# Shaping a nanobody against a basic, helical transposase surface

An arginine-bearing surface poses a chemical problem for any binder: its charged and polar groups are well solvated, so burying them requires partners that make up for the water they lose. The site considered here combines such groups with a small hydrophobic patch, mostly on helices. It belongs to a Gammaproteobacteria protein annotated as "transposase and inactivated derivative", of which the sequence may be one domain.

Target sequence: MDNFKNTDFNALARSQTSIQMKMRLLALAHFQDGKSRTQISQFLKVSRTSVNKWVHVYLTEGLAGLQEKPRTGSTHIY

Starting nanobody: QVQLVESGGGLVQVGGSLRLSCVVSGSIDDDYNVGWYRQAPGKRREMVADIGADGSAYYAGSVKGRFTISRDNAKKTSYLQMNNVKPEDTGVYYCRLDSEPVYWGQGTQVTVSS

Predicted structure:
């Protein structure tokens, strides 16, 4: 039911190798703690628009939606 | 000084409709999200809808297609239109300004009766 409330975003961030994924998960940890997207954008030096996108995407699609997408120029490397 | 006041709560029959309002008073920049949250007895408070200054909106899966969030920036008001309500929609509904600092309203009770 409520994966967001029970998620340990700090533990998830520690398990990631991608700096971008760590940043996104840290933003969600702050949001879970009650921080505003404005406060988070200031803490992390990212745009408020990015924080809002990460929050909405995670709430809609979970961790899968938050993942970095592969860069591809052909179907063979999917 | 900023205050948030919810209104529009009350008793509504299953399948009915109700419109909640959240009015922001005081001086504040309009670059914030307005979130609507609900808390049922014995449960944690959960976000049901959220809307940014640009009108971008999020809905929880349990309410998507039934609830509509909107905002009127000129009136500093957000609305939550609740259609086809279900018993699980019963709870206290709060608005939250996702600003610096964060502001919460006092809540308005919605009770869905069969």
């Amino acid at each position: 039911m409520d994966n967001f409330k029970n998620t340990d975003f700090n533990a998830l961030a520690r398990s990631q190798t991608s700096i971008q994924m760590k940043m996104r998960l840290l933003a969600l940890a702050h949001f879970q703690d009650g921080k505003s997207r404005t406060q988070i954008s200031q803490f992390l030096k990212v745009s408020r628009t990015s924080v809002n996108k990460w929050v909405h995407v995670y709430l809609t699609e979970g961790l899968a939606g938050l993942q970095e997408k592969p860069r591809t120029g052909s179907t063979h490397i999917y | 000084q900023v205050q948030l006041v919810e209104s529009g709560g009350g008793l509504v029959q299953v399948g009915g409709s109700l419109r909640l309002s959240c009015v922001v008073s005081g001086s504040i920049d309009d670059d914030y999200n307005v979130g609507w949250y609900r808390q049922a007895p014995g449960k944690r408070r959960e976000m049901v809808a959220d809307i940014g200054a640009d009108g971008s909106a999020y809905y929880a899966g349990s309410v998507k297609g039934r609830f509509t969030i909107s905002r009127d920036n000129a009136k500093k008001t957000s609305y939550l239109q609740m259609n086809n309500v279900k018993p699980e929609d019963t709870g206290v509904y709060y608005c939250r300004l996702d600003s610096e600092p964060v502001y919460w309203g006092q809540g308005t009770q919605v009770t869905v009766s069969s």

Numbering runs sequentially along each chain, without an antibody numbering scheme. All structures and outcomes are computed, and none is measured in the laboratory.

In the starting model, binder D50 in CDR2 and D98 in CDR3 form salt bridges with target R37, while D98 and the CDR1 residue D31 pair with target R48. Binder M47 and Y58 rest on the patch formed by target F31, H56 and L59, and CDR3 runs past target S36 and Q39. Each candidate is made from, and compared with, the best design so far.

## 1. Position 50 in CDR2

D50->E is predicted to be severely damaging. The original aspartate forms a salt bridge with target R37 and a hydrogen bond with target H56. Glutamate yields no reliable bound arrangement, so its contacts cannot be described. Since the charge is unchanged, the likely difficulty is an extra methylene that displaces the carboxylate from between its partners. The starting design is retained.

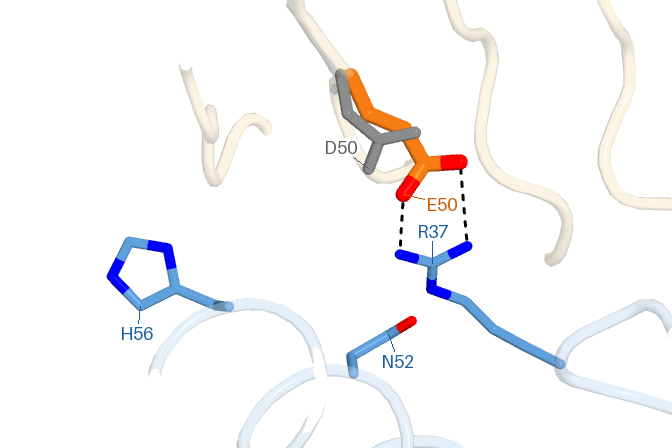
The D50->E edit beside target R37, N52 and H56, with the old side chain in gray, the new one in orange and target residues in blue. Throughout, dashed lines are the polar contacts of just the one model drawn; the text counts only contacts that most of the models share.

## 2. Position 100 in CDR3

With E100->D, the modelled interface improves. Both acids hydrogen-bond to target Q39 and lie against it, so the contacts do not explain the gain. A shorter side chain may sacrifice less freedom on binding. D100 is carried forward.

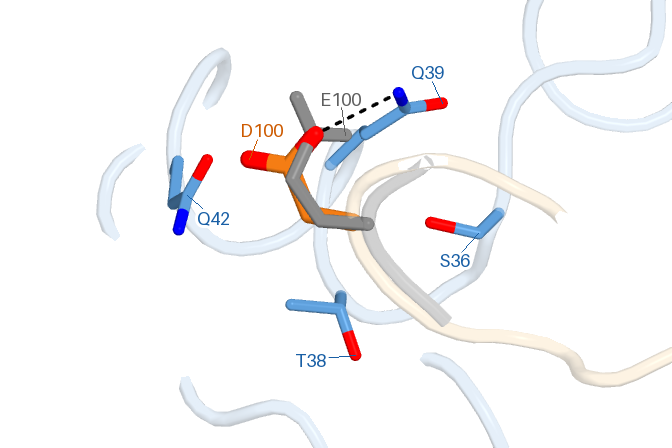
The E100->D edit with target S36, T38, Q39 and Q42.

## 3. Position 101 in CDR3

P101->E outperforms the best design so far in silico. Proline only grazes target Q39, and glutamate only grazes S36 and Q39, but their neighbours rearrange. Binder D100 releases Q39, and R96 exchanges a hydrogen bond to the target G34 backbone for packing against F31. Backbone hydrogen bonds appear from binder S99 to target T38 and from binder D31 to target R48. Removing the proline ring plausibly lets the loop settle differently. E101 is kept.

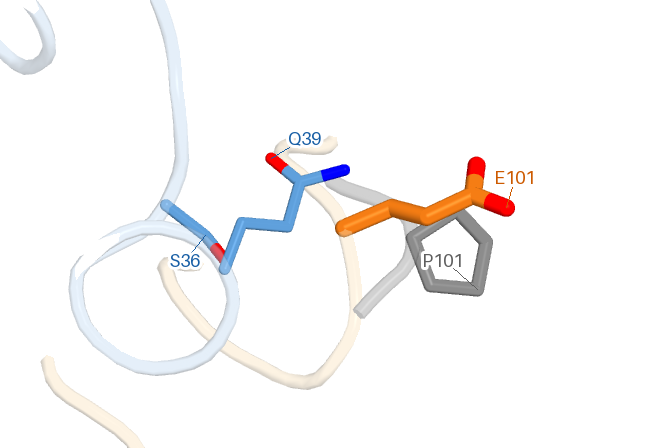
The P101->E edit with target S36 and Q39.

## 4. Position 57 in CDR2

A57->G is predicted to be tolerated, with no clear change. Alanine and glycine both make only marginal contact with target H56, which suggests that the methyl group contributes little. The edit is not adopted.

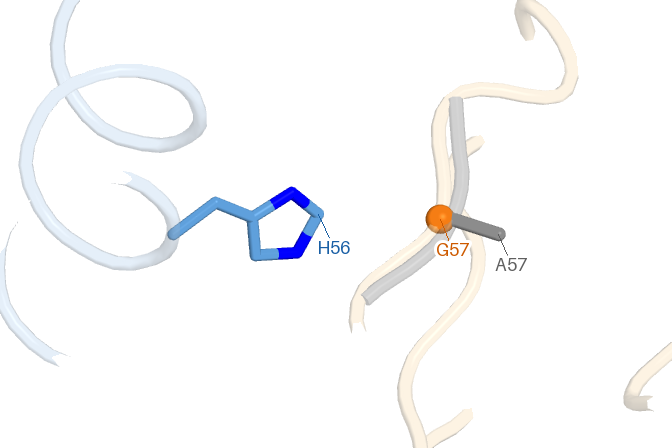
The A57->G edit near target H56.

## 5. Positions 100 and 101 in CDR3

D100->T + E101->D leaves predicted binding about the same. Both original residues merely brush the target. T100 now makes a backbone hydrogen bond to target S36, and D101 hydrogen-bonds to target Q39. Elsewhere, binder D50 packs against target H56, and binder Y58 shifts from target L59 to T60. These exposed polar bonds may simply replace bonds to water, although the two edits cannot be judged separately. Neither is kept.

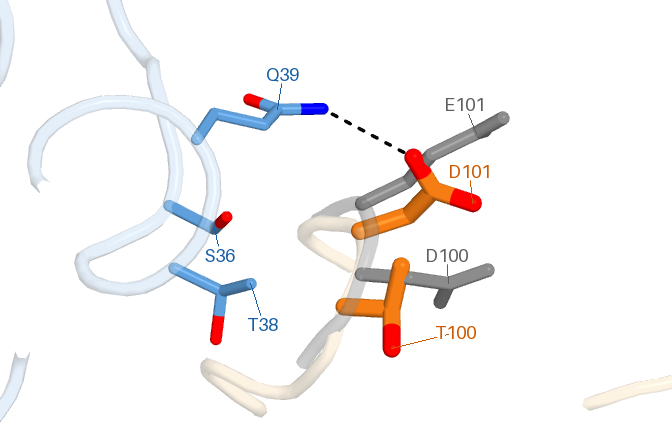
The D100->T + E101->D edits with target S36, T38 and Q39.

## 6. Position 33 in CDR1

Predicted affinity decreases with N33->W. Asparagine lies against target R37 and hydrogen-bonds to R48 and N52. Tryptophan packs against R37, N52 and H56 but makes neither bond, and binder D31 and D98 lose their backbone hydrogen bonds to target R48. Broader packing apparently cannot repay the loss of polar partners, and N33 stays.

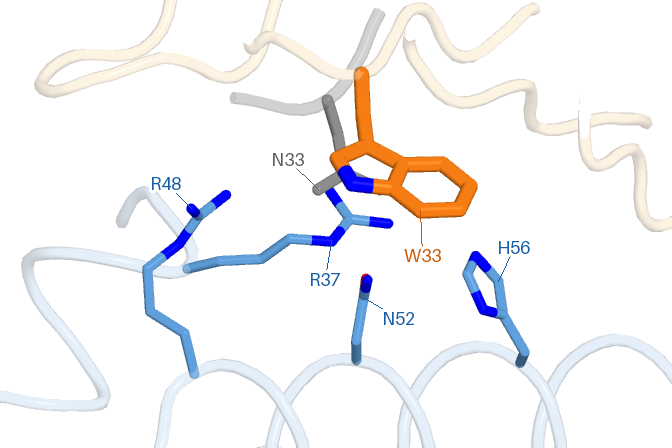
The N33->W edit among target R37, R48, N52 and H56.

## 7. Position 33 in CDR1

N33->M underperforms in silico. Methionine contacts target R37 and N52 without the asparagine's hydrogen bonds, and binder D98 loses both its salt bridge and its backbone bond to target R48. A flexible chain thus shares the drawback of a rigid ring, pointing to the missing amide more than to bulk alone. Asparagine is retained.

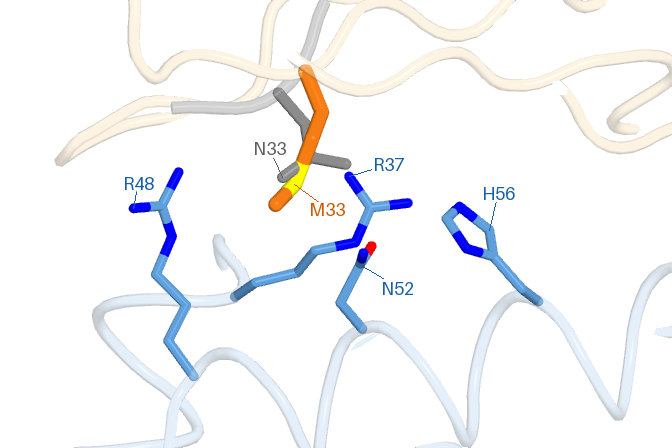
The N33->M edit among target R37, R48, N52 and H56.

## 8. Position 58 in CDR2

The modelled interface deteriorates with Y58->D. Tyrosine covers target H56 and L59, whereas aspartate contacts only H56, adding a hydrogen bond to it. Binder D50 loses its own bond to that histidine, and binder M47 comes away from target F31. A small polar group seems a poor substitute for a ring on this partly hydrophobic surface, so Y58 remains.

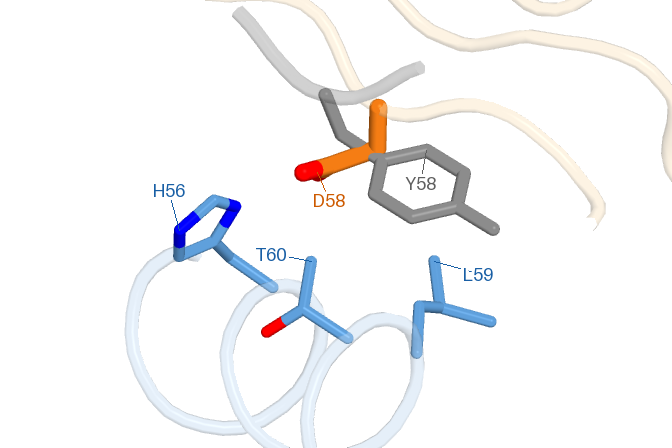
The Y58->D edit with target H56, L59 and T60.

## 9. Positions 58 and 98 in CDR2 and CDR3

For Y58->G + D98->E, predicted binding is weaker. Glycine scarcely reaches target H56 and L59, although binder A60 now packs against L59. E98 preserves the aspartate's salt bridges to target R37 and R48 but drops its backbone bond to R48, and binder D31 loses its bonds to that arginine. Either the missing ring or the longer acid could be responsible, and both edits are discarded.

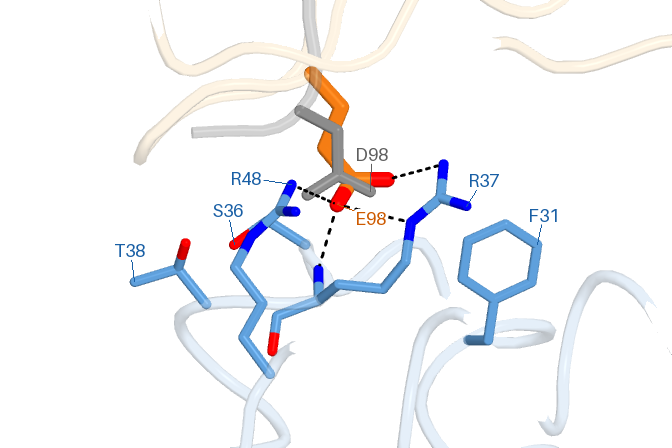
The D98->E edit with target F31, S36, R37, T38 and R48.

## 10. Position 96 in CDR3

R96->Y produces no clear change in predicted affinity. The binder arginine packs against target F31 and hydrogen-bonds to the K35 backbone, but sits near the like charge of target R37. Tyrosine gives up those contacts and only skims R37. Relief of repulsion may offset the lost interactions. R96 stays in place.

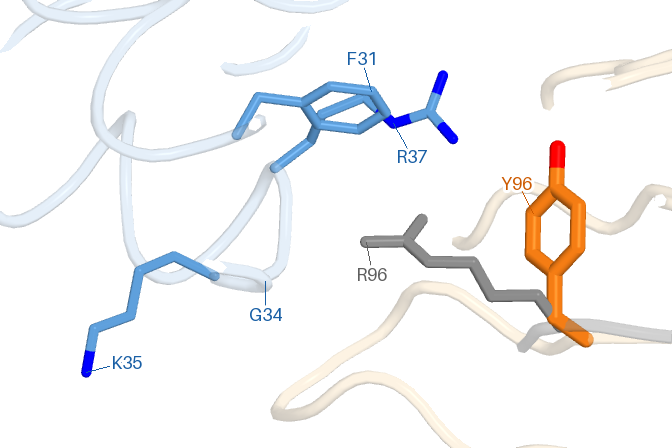
The R96->Y edit with target F31, G34, K35 and R37.

## 11. Position 101 in CDR3

E101->H performs about equally in silico. Histidine hydrogen-bonds to target Q39, which glutamate hardly touches, yet brings no evident benefit. The result suggests that this position does not need a negative charge. E101 is retained.

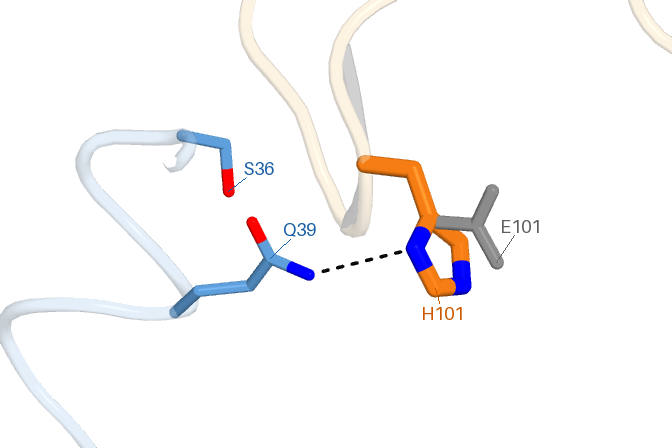
The E101->H edit with target S36 and Q39.

## 12. Position 99 in CDR3

S99->R is predicted to be tolerated, without a gain. Serine makes backbone hydrogen bonds to target S36 and T38. Arginine keeps the bond to T38, while binder D100 picks up one to S36. Binder D31 also loses its salt bridge with target R48. Because position 99 engages through its main chain, the side chain probably matters little. The edit is set aside.

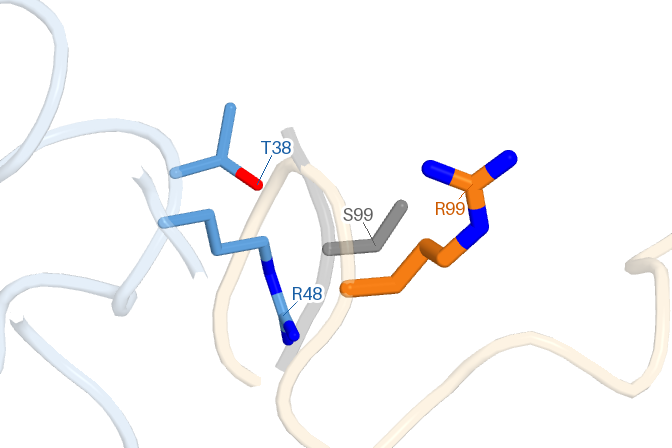
The S99->R edit with target T38 and R48.

## 13. Positions 52 and 56 in CDR2

Predicted affinity increases with G52->D + S56->T. Binder G52 has no persistent contact, and binder S56 hydrogen-bonds to target N52. After the edits, D52 takes over that bond and T56 has no stable partner. Binder D50 gains packing against target H56, and binder Y58 against target T60, while binder D31 and R44 lose their bonds to target R48 and N6, respectively. An added acid could suit this basic site, but this candidate alone cannot divide the credit. Both edits are carried forward.

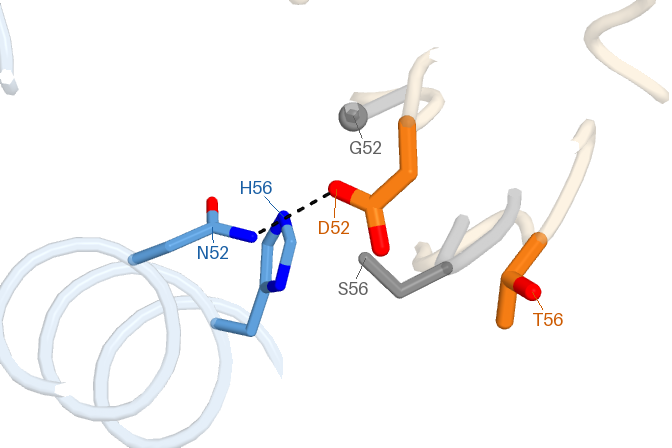
The G52->D + S56->T edits near target N52 and H56.

## 14. Position 52 in CDR2

D52->S is predicted to be damaging. Serine still hydrogen-bonds to target N52, and the salt bridge from binder D31 to target R48 returns, so the contacts alone do not account for the decline. The carboxylate may accept a stronger hydrogen bond or complement the site's positive charge. With T56 held constant, this comparison supports a contribution from D52 itself, which is kept.

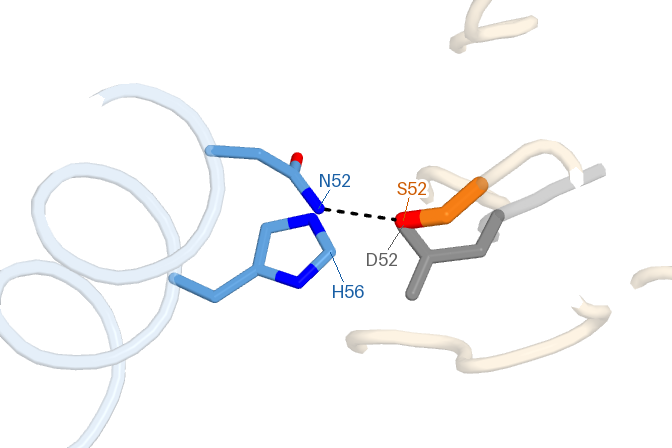
The D52->S edit near target N52 and H56.

## 15. Position 58 in CDR2

Y58->N gives weaker predicted binding. The tyrosine now rests on target H56 and T60, while asparagine contacts H56 and L59 and hydrogen-bonds to H56. As with aspartate here, binder D50 loses its bond to target H56, and binder M47 leaves target F31. Since asparagine is neutral, loss of the ring is a likelier common cause than charge. Y58 is retained.

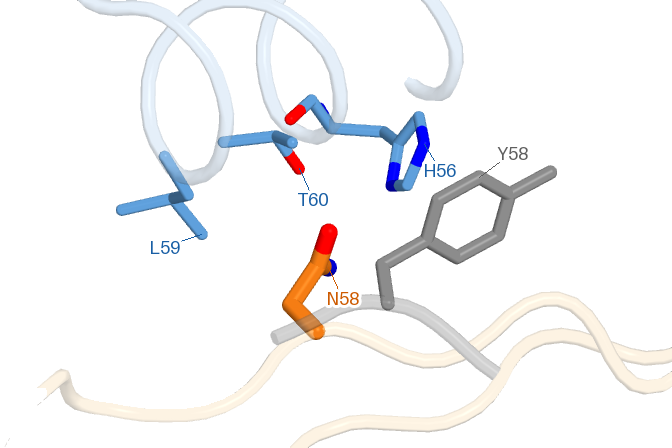
The Y58->N edit with target H56, L59 and T60.

## 16. Position 99 in CDR3

With S99->Y, the modelled interface is essentially as good as before. Serine's backbone bond to target S36 gives way to glancing contact with S36 and T38. Tolerance of both tyrosine and arginine suggests a side chain that faces solvent. S99 stays.

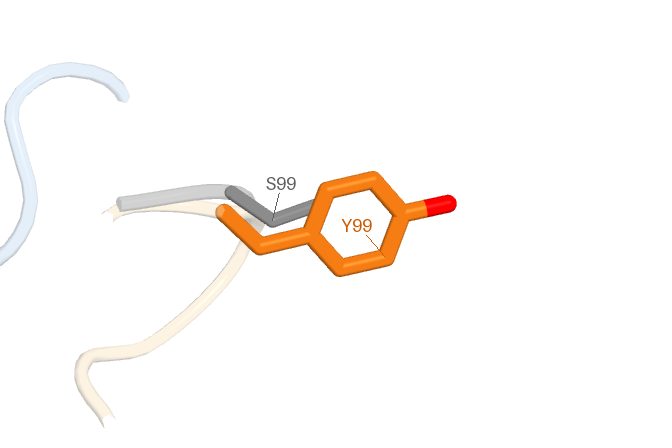
The S99->Y edit, with no target residue close enough to be drawn.

## 17. Position 101 in CDR3

E101->P underperforms by a wide margin in silico. Like glutamate, proline makes little direct contact, grazing target Q39. Binder D100 loses its backbone bond to target S36 and returns to Q39, while binder R96 regains the target G34 backbone. This reverses part of the rearrangement in candidate 3 and suggests that proline constrains the loop unfavorably. E101 is kept.

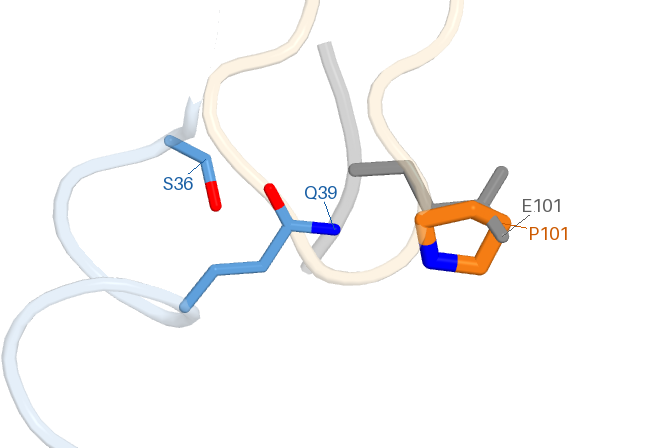
The E101->P edit with target S36 and Q39.

## The resulting design and the demands of the site

The best design overall is candidate 13, which carries G52->D + S56->T + E100->D + P101->E. It far outperforms the starting nanobody in silico, and its interface is predicted with confidence.

Final sequence: QVQLVESGGGLVQVGGSLRLSCVVSGSIDDDYNVGWYRQAPGKRREMVADIDADGTAYYAGSVKGRFTISRDNAKKTSYLQMNNVKPEDTGVYYCRLDSDEVYWGQGTQVTVSS

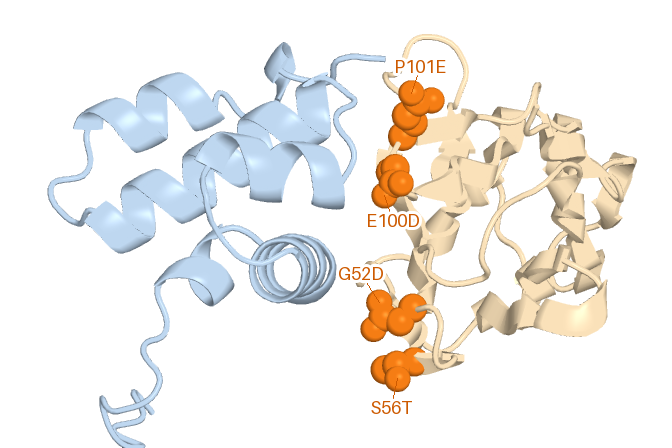
The whole final complex, with the target in pale blue, the binder in pale orange and side chains that differ from the start as orange spheres.

The predictions favor short polar side chains around target R37, R48 and N52. Binder D50 pairs with target R37 and H56, N33 hydrogen-bonds to target R48 and N52, and D52 supplies an acid beside target N52. Binder D98 bridges both target arginines, although it is never edited alone. At the neighbouring patch, the models favor tyrosine at binder position 58 over target H56 and T60, alongside the unedited M47 on target F31 and L59.

Elsewhere the computed requirements are looser. Binder positions 57, 96 and 99 accept the substitutions tried, position 100 prefers aspartate to glutamate, and position 101 accepts glutamate or histidine. The predictions argue against hydrophobic replacements at 33 and small residues at 58, and most strongly against a longer acid at 50 or proline at 101.